Student: The target is a bacterial phosphinothricin acetyltransferase: MTARFEMRDARQDDGAALARIYNHYIRETVITFEVEELGDAEMSARVTKIQAAGLPWLVAERDGAVRGFAYAGPFRERAAYAHTLETSVYLDLAARGSGLGTALFAELFARLADLDQGHSPHAPVHALMGVIALPNDASVALHERFGMKHVGTFPEVGRKFDRWIDVGYWQATLD

The starting minibinder is: GPLRYVPEPEADAMSRDDLKALLREKVDGLIDEIAERGDNPKSPMQVFLTFQILLLVNAIKRS

Computed backbone of the complex, before any changes:
């Protein structure tokens, strides 16, 4: 029996823990297309930007440590996209395979369902997009477990580590 | 508790506040199940809780 993951909103003093988790993916994976590591303050500023837009940035803790995070941001910048969000989940390496991604997605979906009626300044949410560098069977399985459907793959649209990378798109349309 | 099945017609008849409370129970139930038994996407309990979460998310959006 392990301790329960505790979910909470991100705080400004989470920047170091979030940057540490995220910078692993920047350095070692294609899961993010960012290529330059973030400082703590820049990560905190990103949290502020998401929360100021009325969107959730969640942190999961277990055993006194940040184990992962999830947030929703704009899918695209042009105004007609305002009702579509892109979801993101990043897990501490040691927490992979522990169900943390499932727990974070469950909490995130719950938070996003209520945006329209809460005190959020964000436009009503119509669709959620998962954008996945392929192959990534774990991420695909997580997205599909939460009812998201594959809607397309763009071959070779990314480049990192001197490789061309396919990007797949999974979508849930909310009623 | 989190294991009571709520069919779509019942969810559509619930108030938004009641839907939110029920959704919280289902999410907490899933998180607790993972802590107790590990993540198992084929577990009938975890399949049920995930299905209920998605049903309630959509009911809240329609409310």
């Amino acid at each position: 029996m392990t301790a329960r993951f505790e979910m909470r909103d991100a705080r400004q003093d989470d920047g170091a823990a979030l940057a540490r988790i995220y910078n692993h993916y920047i350095r070692e994976t294609v899961i993010t297309f960012e290529v330059e590591e973030l400082g703590d303050a820049e990560m905190s500023a990103r949290v502020t930007k998401i929360q100021a837009a009325g969107l959730p940035w969640l942190v999961a803790e277990r055993d006194g440590a940040v184990r992962g995070f999830a947030y929703a941001g704009p899918f695209r910048e042009r105004a007609a996209y305002a009702h579509t969000l892109e979801t993101s989940v990043y897990l501490d390496l040691a927490a992979r395979g522990s169900g943390l991604g499932t727990a974070l997605f469950a909490e995130l979906f719950a938070r996003l369902a209520d945006l329209d009626q809460g005190h959020s300044p964000h436009a009503p949410v119509h669709a959620l997009m998962g954008v996945i560098a392929l192959p990534n069977d774990a991420s695909v399985a997580l997205h599909e477990r939460f009812g998201m459907k594959h809607v397309g793959t763009f071959p070779e649209v990314g480049r990192k580590f001197d490789r061309w990378i396919d990007v797949g798109y999974w979508q849930a349309t909310l009623d | 508790g989190p294991l009571r099945y709520v069919p779509e017609p019942e969810a559509d008849a619930m108030s938004r506040d009641d839907l939110k409370a029920l959704l919280r129970e289902k999410v907490d139930g899933l998180i607790d199940e993972i802590a107790e038994r590990g993540d198992n996407p084929k577990s009938p309990m975890q399949v049920f809780l995930t299905f209920q979460i998605l049903l309630l998310v959509n009911a809240i959006k329609r409310s």

All structures and binding effects here are computed predictions, untested by experiment.

What happens with F48R in the binder?

Tutor: It ranks better and becomes the parent, the design on which further changes are made. Neither side chain at this helix 3 position holds a steady contact with the target, and binder N58 stops resting against target D175. The contacts don't explain the gain, though arginine may suit a position facing water better than phenylalanine does.

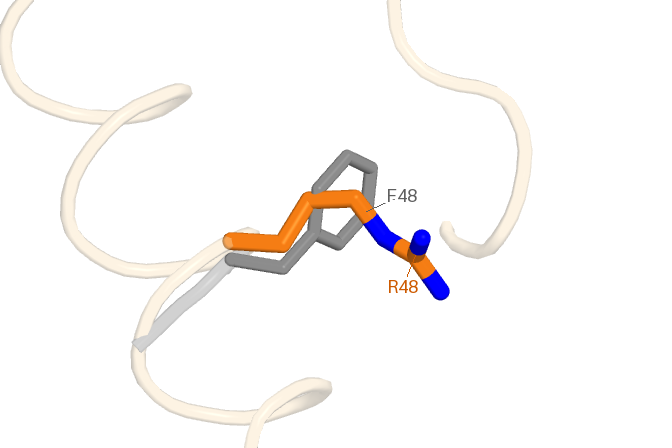
F48R, with the old side chain gray and the new one orange; target residues, blue in close-ups, are too distant to appear here. Only one of the repeated predictions is pictured each time, with dashes for its possible hydrogen bonds; the text follows the consensus of the predictions, so the two can differ.

Student: What about N58R?

Tutor: This variant ranks better, so R58 is carried forward. On helix 3, asparagine hydrogen-bonds to the backbone of target D175, whereas arginine bonds to the backbone of T173 and lies against L174. Binder V57 also gains contact with target L174. The longer side chain probably helps by combining a polar tip with a stem that can pack.

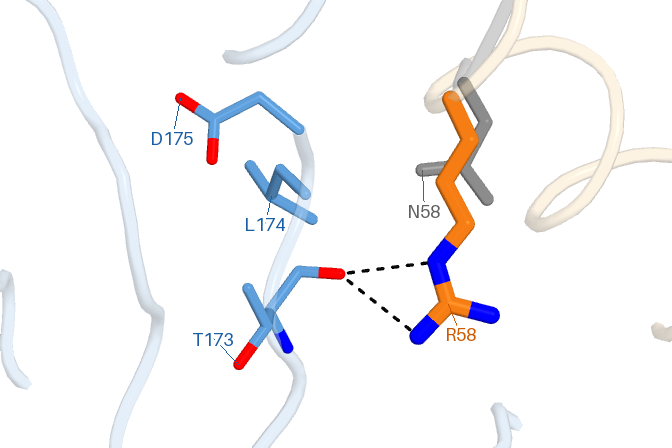
N58R beside target T173, L174 and D175.

Student: And V27L together with V57L?

Tutor: The pair ranks far worse and is dropped. On helix 2, L27 adds target E107 to the existing A106 contact. On helix 3, L57 keeps target F109 and A113 but loses L174. Binder I31 also loses target M7 and A103. Extra bulk may disturb how the helices sit, but neither change can be blamed alone.

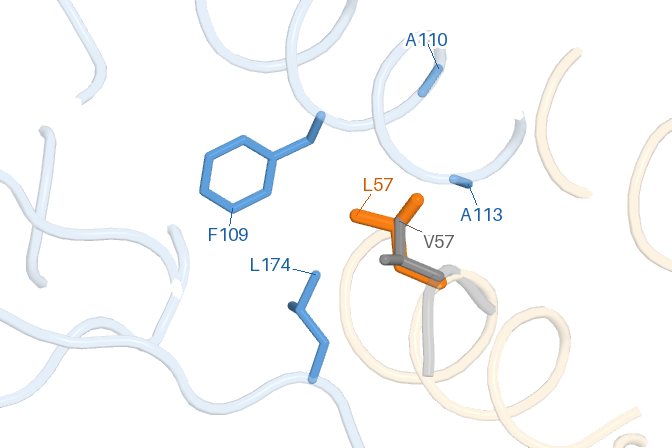
V57L with target F109, A110, A113 and L174.

Student: How does R24Q fare?

Tutor: It ranks about level with the parent, which stays. The salt bridge from helix 2 to target E107 becomes a hydrogen bond, while binder R16 gains a salt bridge to target D114. A neutral polar partner seems adequate for E107.

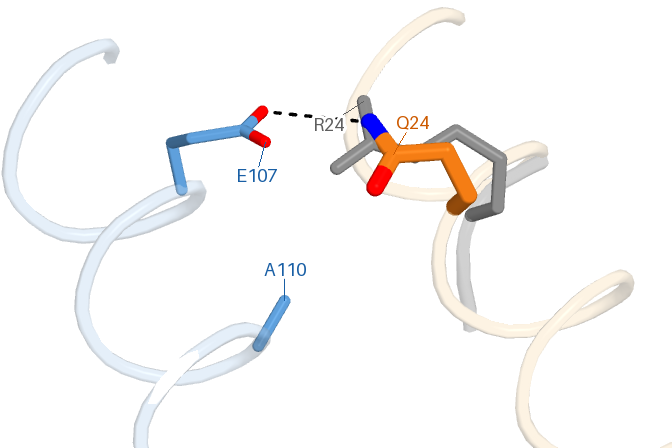
R24Q near target E107 and A110.

Student: What comes of L54P with R58N?

Tutor: A worse ranking, so neither is kept. L54 nestles against target F109 and G147, while proline only grazes F109 and F146 and may distort helix 3. N58 trades arginine's contacts with target T173 and L174 for a backbone hydrogen bond to D175. That undoes an earlier gain, so proline's own cost is uncertain.

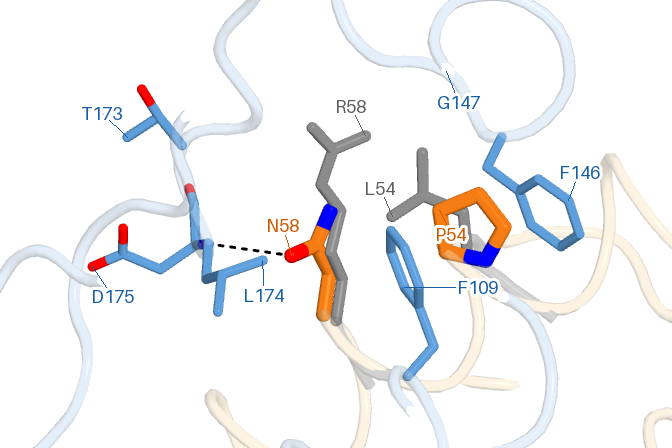
L54P and R58N with target F109, F146, G147 and T173 to D175.

Student: What does K61R do?

Tutor: The ranking hardly moves, and the parent keeps lysine. Near the end of helix 3, both side chains hydrogen-bond to the backbone of target V125 and touch L174 and D175. Arginine adds contact with target A113 and a salt bridge to D116, yet these bring no clear predicted benefit.

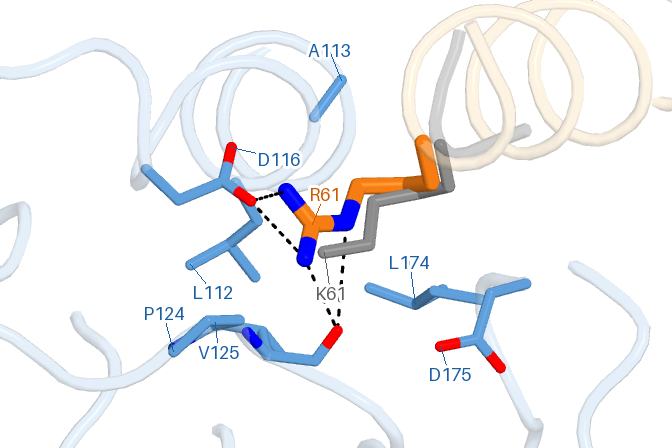
K61R among target A113, D116, V125, L174 and D175.

Student: And R48F, restoring the original residue?

Tutor: That ranks worse, so arginine stays. Again, neither residue steadily touches the target, although binder V57 loses target L174. The result agrees with F48R and suggests that a position can matter indirectly.

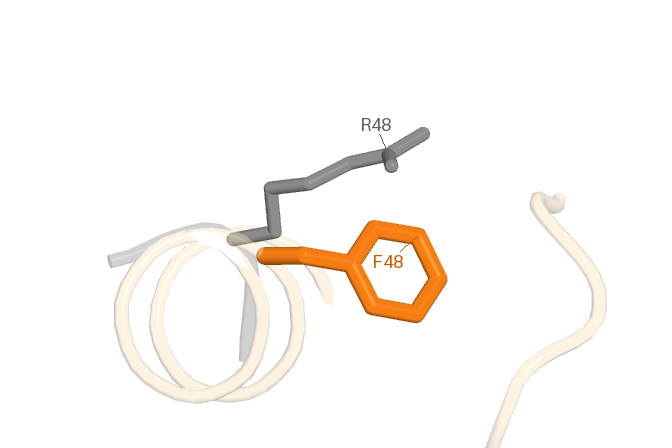
R48F, with no target residue near enough to draw.

Student: How about T50K?

Tutor: It ranks far worse and is discarded. Threonine on helix 3 sits against target R145 and F146. Lysine still touches both, but brings a positive charge close to R145, which loses its salt bridge with binder D39 and its hydrogen bond with binder Q46. Repulsion and added length plausibly disrupt this polar network.

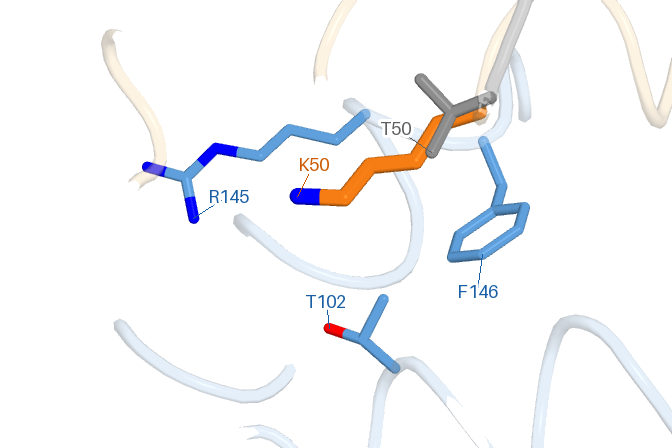
T50K beside target T102, R145 and F146.

Student: What happens with Q52N?

Tutor: The variant ranks about the same, leaving the parent in place. Neither amide at this helix 3 position makes a lasting target contact, so shortening the side chain appears to matter little.

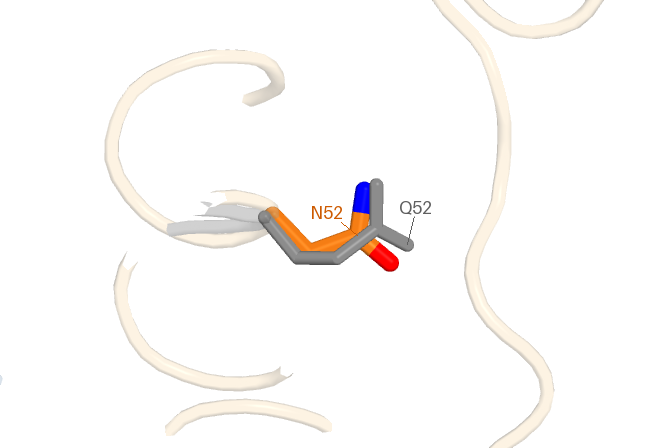
Q52N, with no target residue close enough to show.

Student: And T50W?

Tutor: Tryptophan ranks far worse, and threonine stays. It still meets target R145 and F146, but farther along the helix, binder L54 loses target G147 and binder V57 loses target L174. With both lysine and tryptophan faring badly, space here is probably limited.

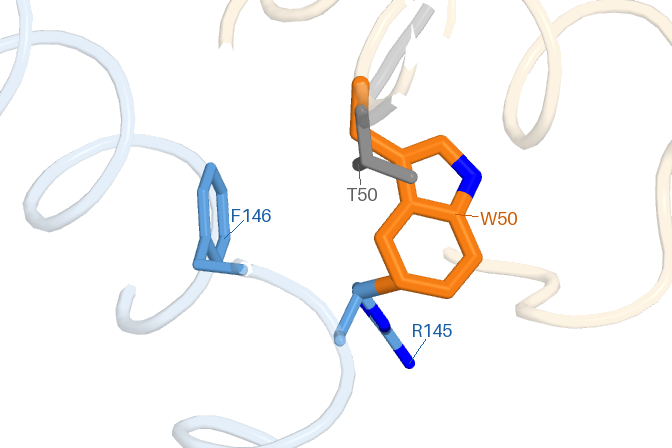
T50W with target R145 and F146.

Student: Where does L30N land?

Tutor: It ranks far worse than the parent and is set aside. Leucine on helix 2 leans on target T102, while asparagine finds no steady partner. The binder shifts, losing L23's contact with target A110 and D28's salt bridge to target R4, despite some new contacts elsewhere. The nonpolar leucine likely helps seat the helix.

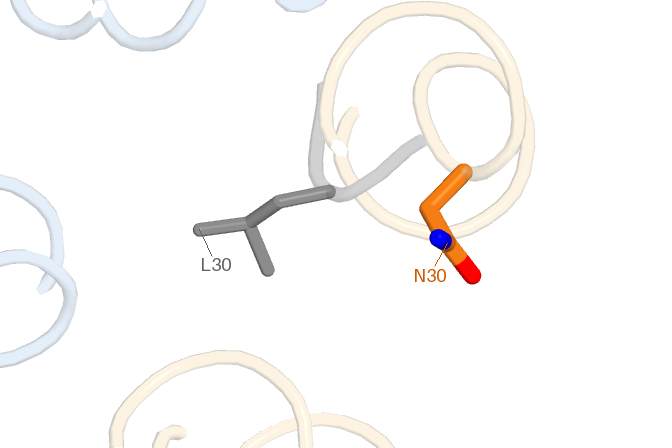
L30N, with the old binder overlaid on the new pose and no target residue near enough to draw.

Student: What about I60A?

Tutor: Alanine ranks worse, so it isn't kept. Isoleucine, late in helix 3, fits against target A113, which alanine scarcely reaches. Lost nonpolar contact is the likely cost.

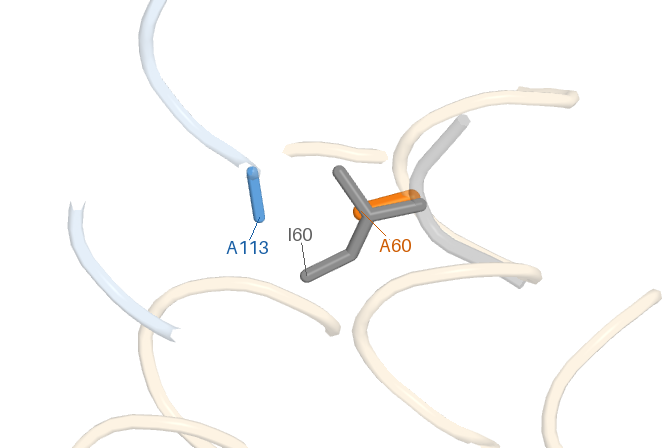
I60A opposite target A113.

Student: How do A35K and Q46W do together?

Tutor: They rank worse, and the parent stands. On helix 2, A35 touches target R4, whereas lysine contacts F5 and hydrogen-bonds to its backbone. On helix 3, W46 meets target T102 but gives up glutamine's hydrogen bond to R145. Target R4 also loses binder I31 and its salt bridges with binder D28 and D32. Disengaging these target arginines may explain the drop, though the changes' effects can't be separated.

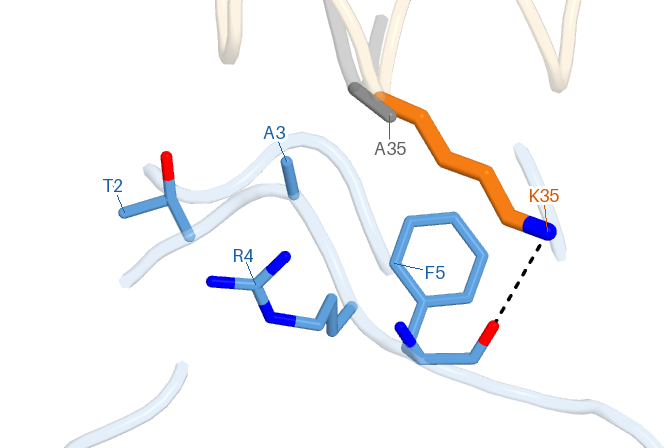
A35K alongside target T2, A3, R4 and F5.

Student: And I60V?

Tutor: There is little difference in rank, and isoleucine stays. Valine preserves the contact with target A113. Taken with alanine's result, this suggests that a branched nonpolar side chain reaching A113 is sufficient.

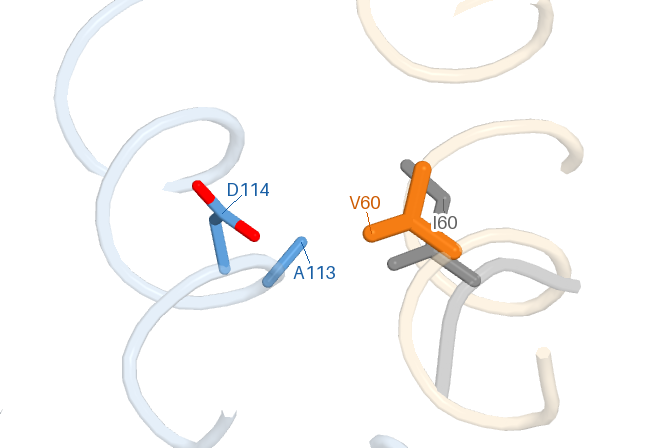
I60V near target A113 and D114.

Student: What follows from L23F with L54F?

Tutor: This variant ranks far worse and isn't carried forward. On helix 2, F23 keeps target A110 and adds A106. On helix 3, F54 keeps target G147 but exchanges F109 for F146. Binder I31 loses target M7, and binder V57 loses target L174. The rings may be too bulky, but either change could be responsible.

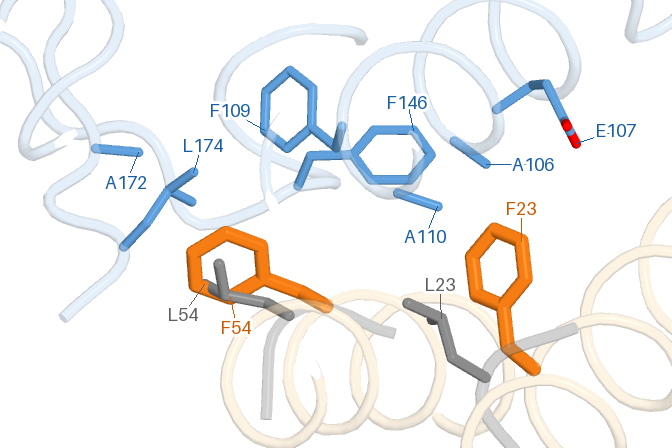
L23F and L54F with target residues including A106, F109, A110, F146 and L174.

Student: What about T50I with K61R?

Tutor: Together they rank better, giving a new parent. Isoleucine retains threonine's contacts with target R145 and F146. R61 keeps lysine's partners, adds a salt bridge to target D116, and touches A113 while hydrogen-bonding to its backbone. Binder L54 swaps target G147 for F146.

Since K61R alone makes little difference, the gain points to T50I or to the combination. Isoleucine is branched like threonine but nonpolar, so it may suit the F146 ring without lysine's charge or tryptophan's bulk.

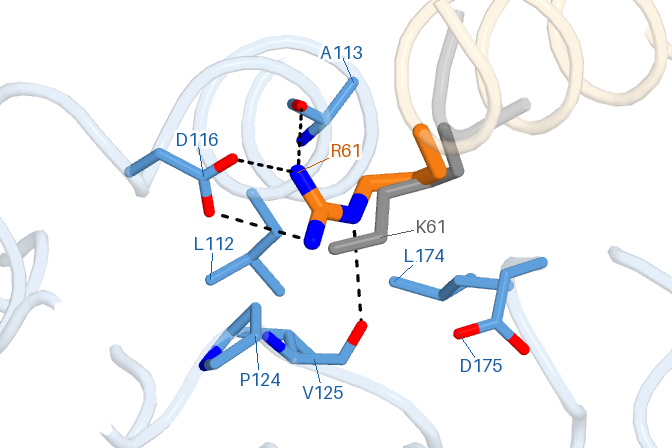
K61R surrounded by target A113, D116, V125, L174 and D175.

Student: Which design is best overall?

Tutor: The one carrying F48R, T50I, N58R and K61R. It ranks far better than the start, and its interface is predicted with confidence.

Its sequence is: GPLRYVPEPEADAMSRDDLKALLREKVDGLIDEIAERGDNPKSPMQVRLIFQILLLVRAIRRS

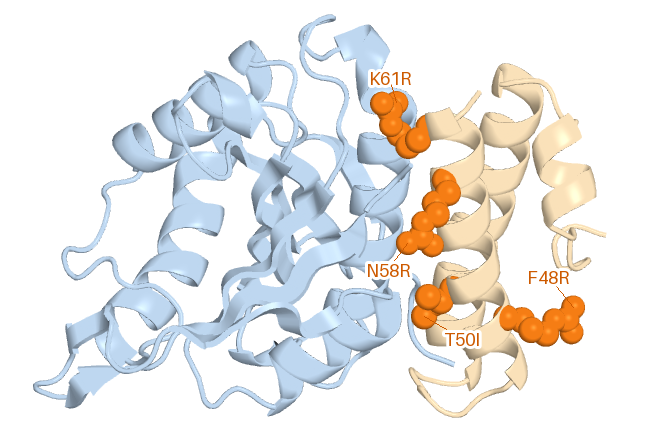
The final complex, with the target pale blue, the binder pale orange and side chains differing from the start as orange spheres.

Student: So what does this target want from a binder?

Tutor: The predictions favor a pair of helices presenting modestly sized nonpolar side chains. On helix 2, L23, V27 and I31 meet target A110, A106 and M7, with L30 apparently helping to seat them. On helix 3, I50, L54 and V57 cover target F146, F109 and L174, while isoleucine or valine at 60 reaches A113.

Around that patch, the favored design supplies complementary polar groups. Binder D28 and D32 pair with target R4, and binder D39 and Q46 with target R145. Binder R16 and K20 meet target D114, and either arginine or glutamine at 24 serves target E107. Arginine at 58 and a basic residue at 61 reach the target's backbone. Away from the interface, arginine is preferred to phenylalanine at 48.

The predictions disfavor lysine or tryptophan at 50, asparagine at 30 and alanine at 60. Less certainly, because those changes come in pairs, they also argue against enlarging 23, 27, 54 or 57, placing proline at 54, or disturbing the contacts with target R4 and R145.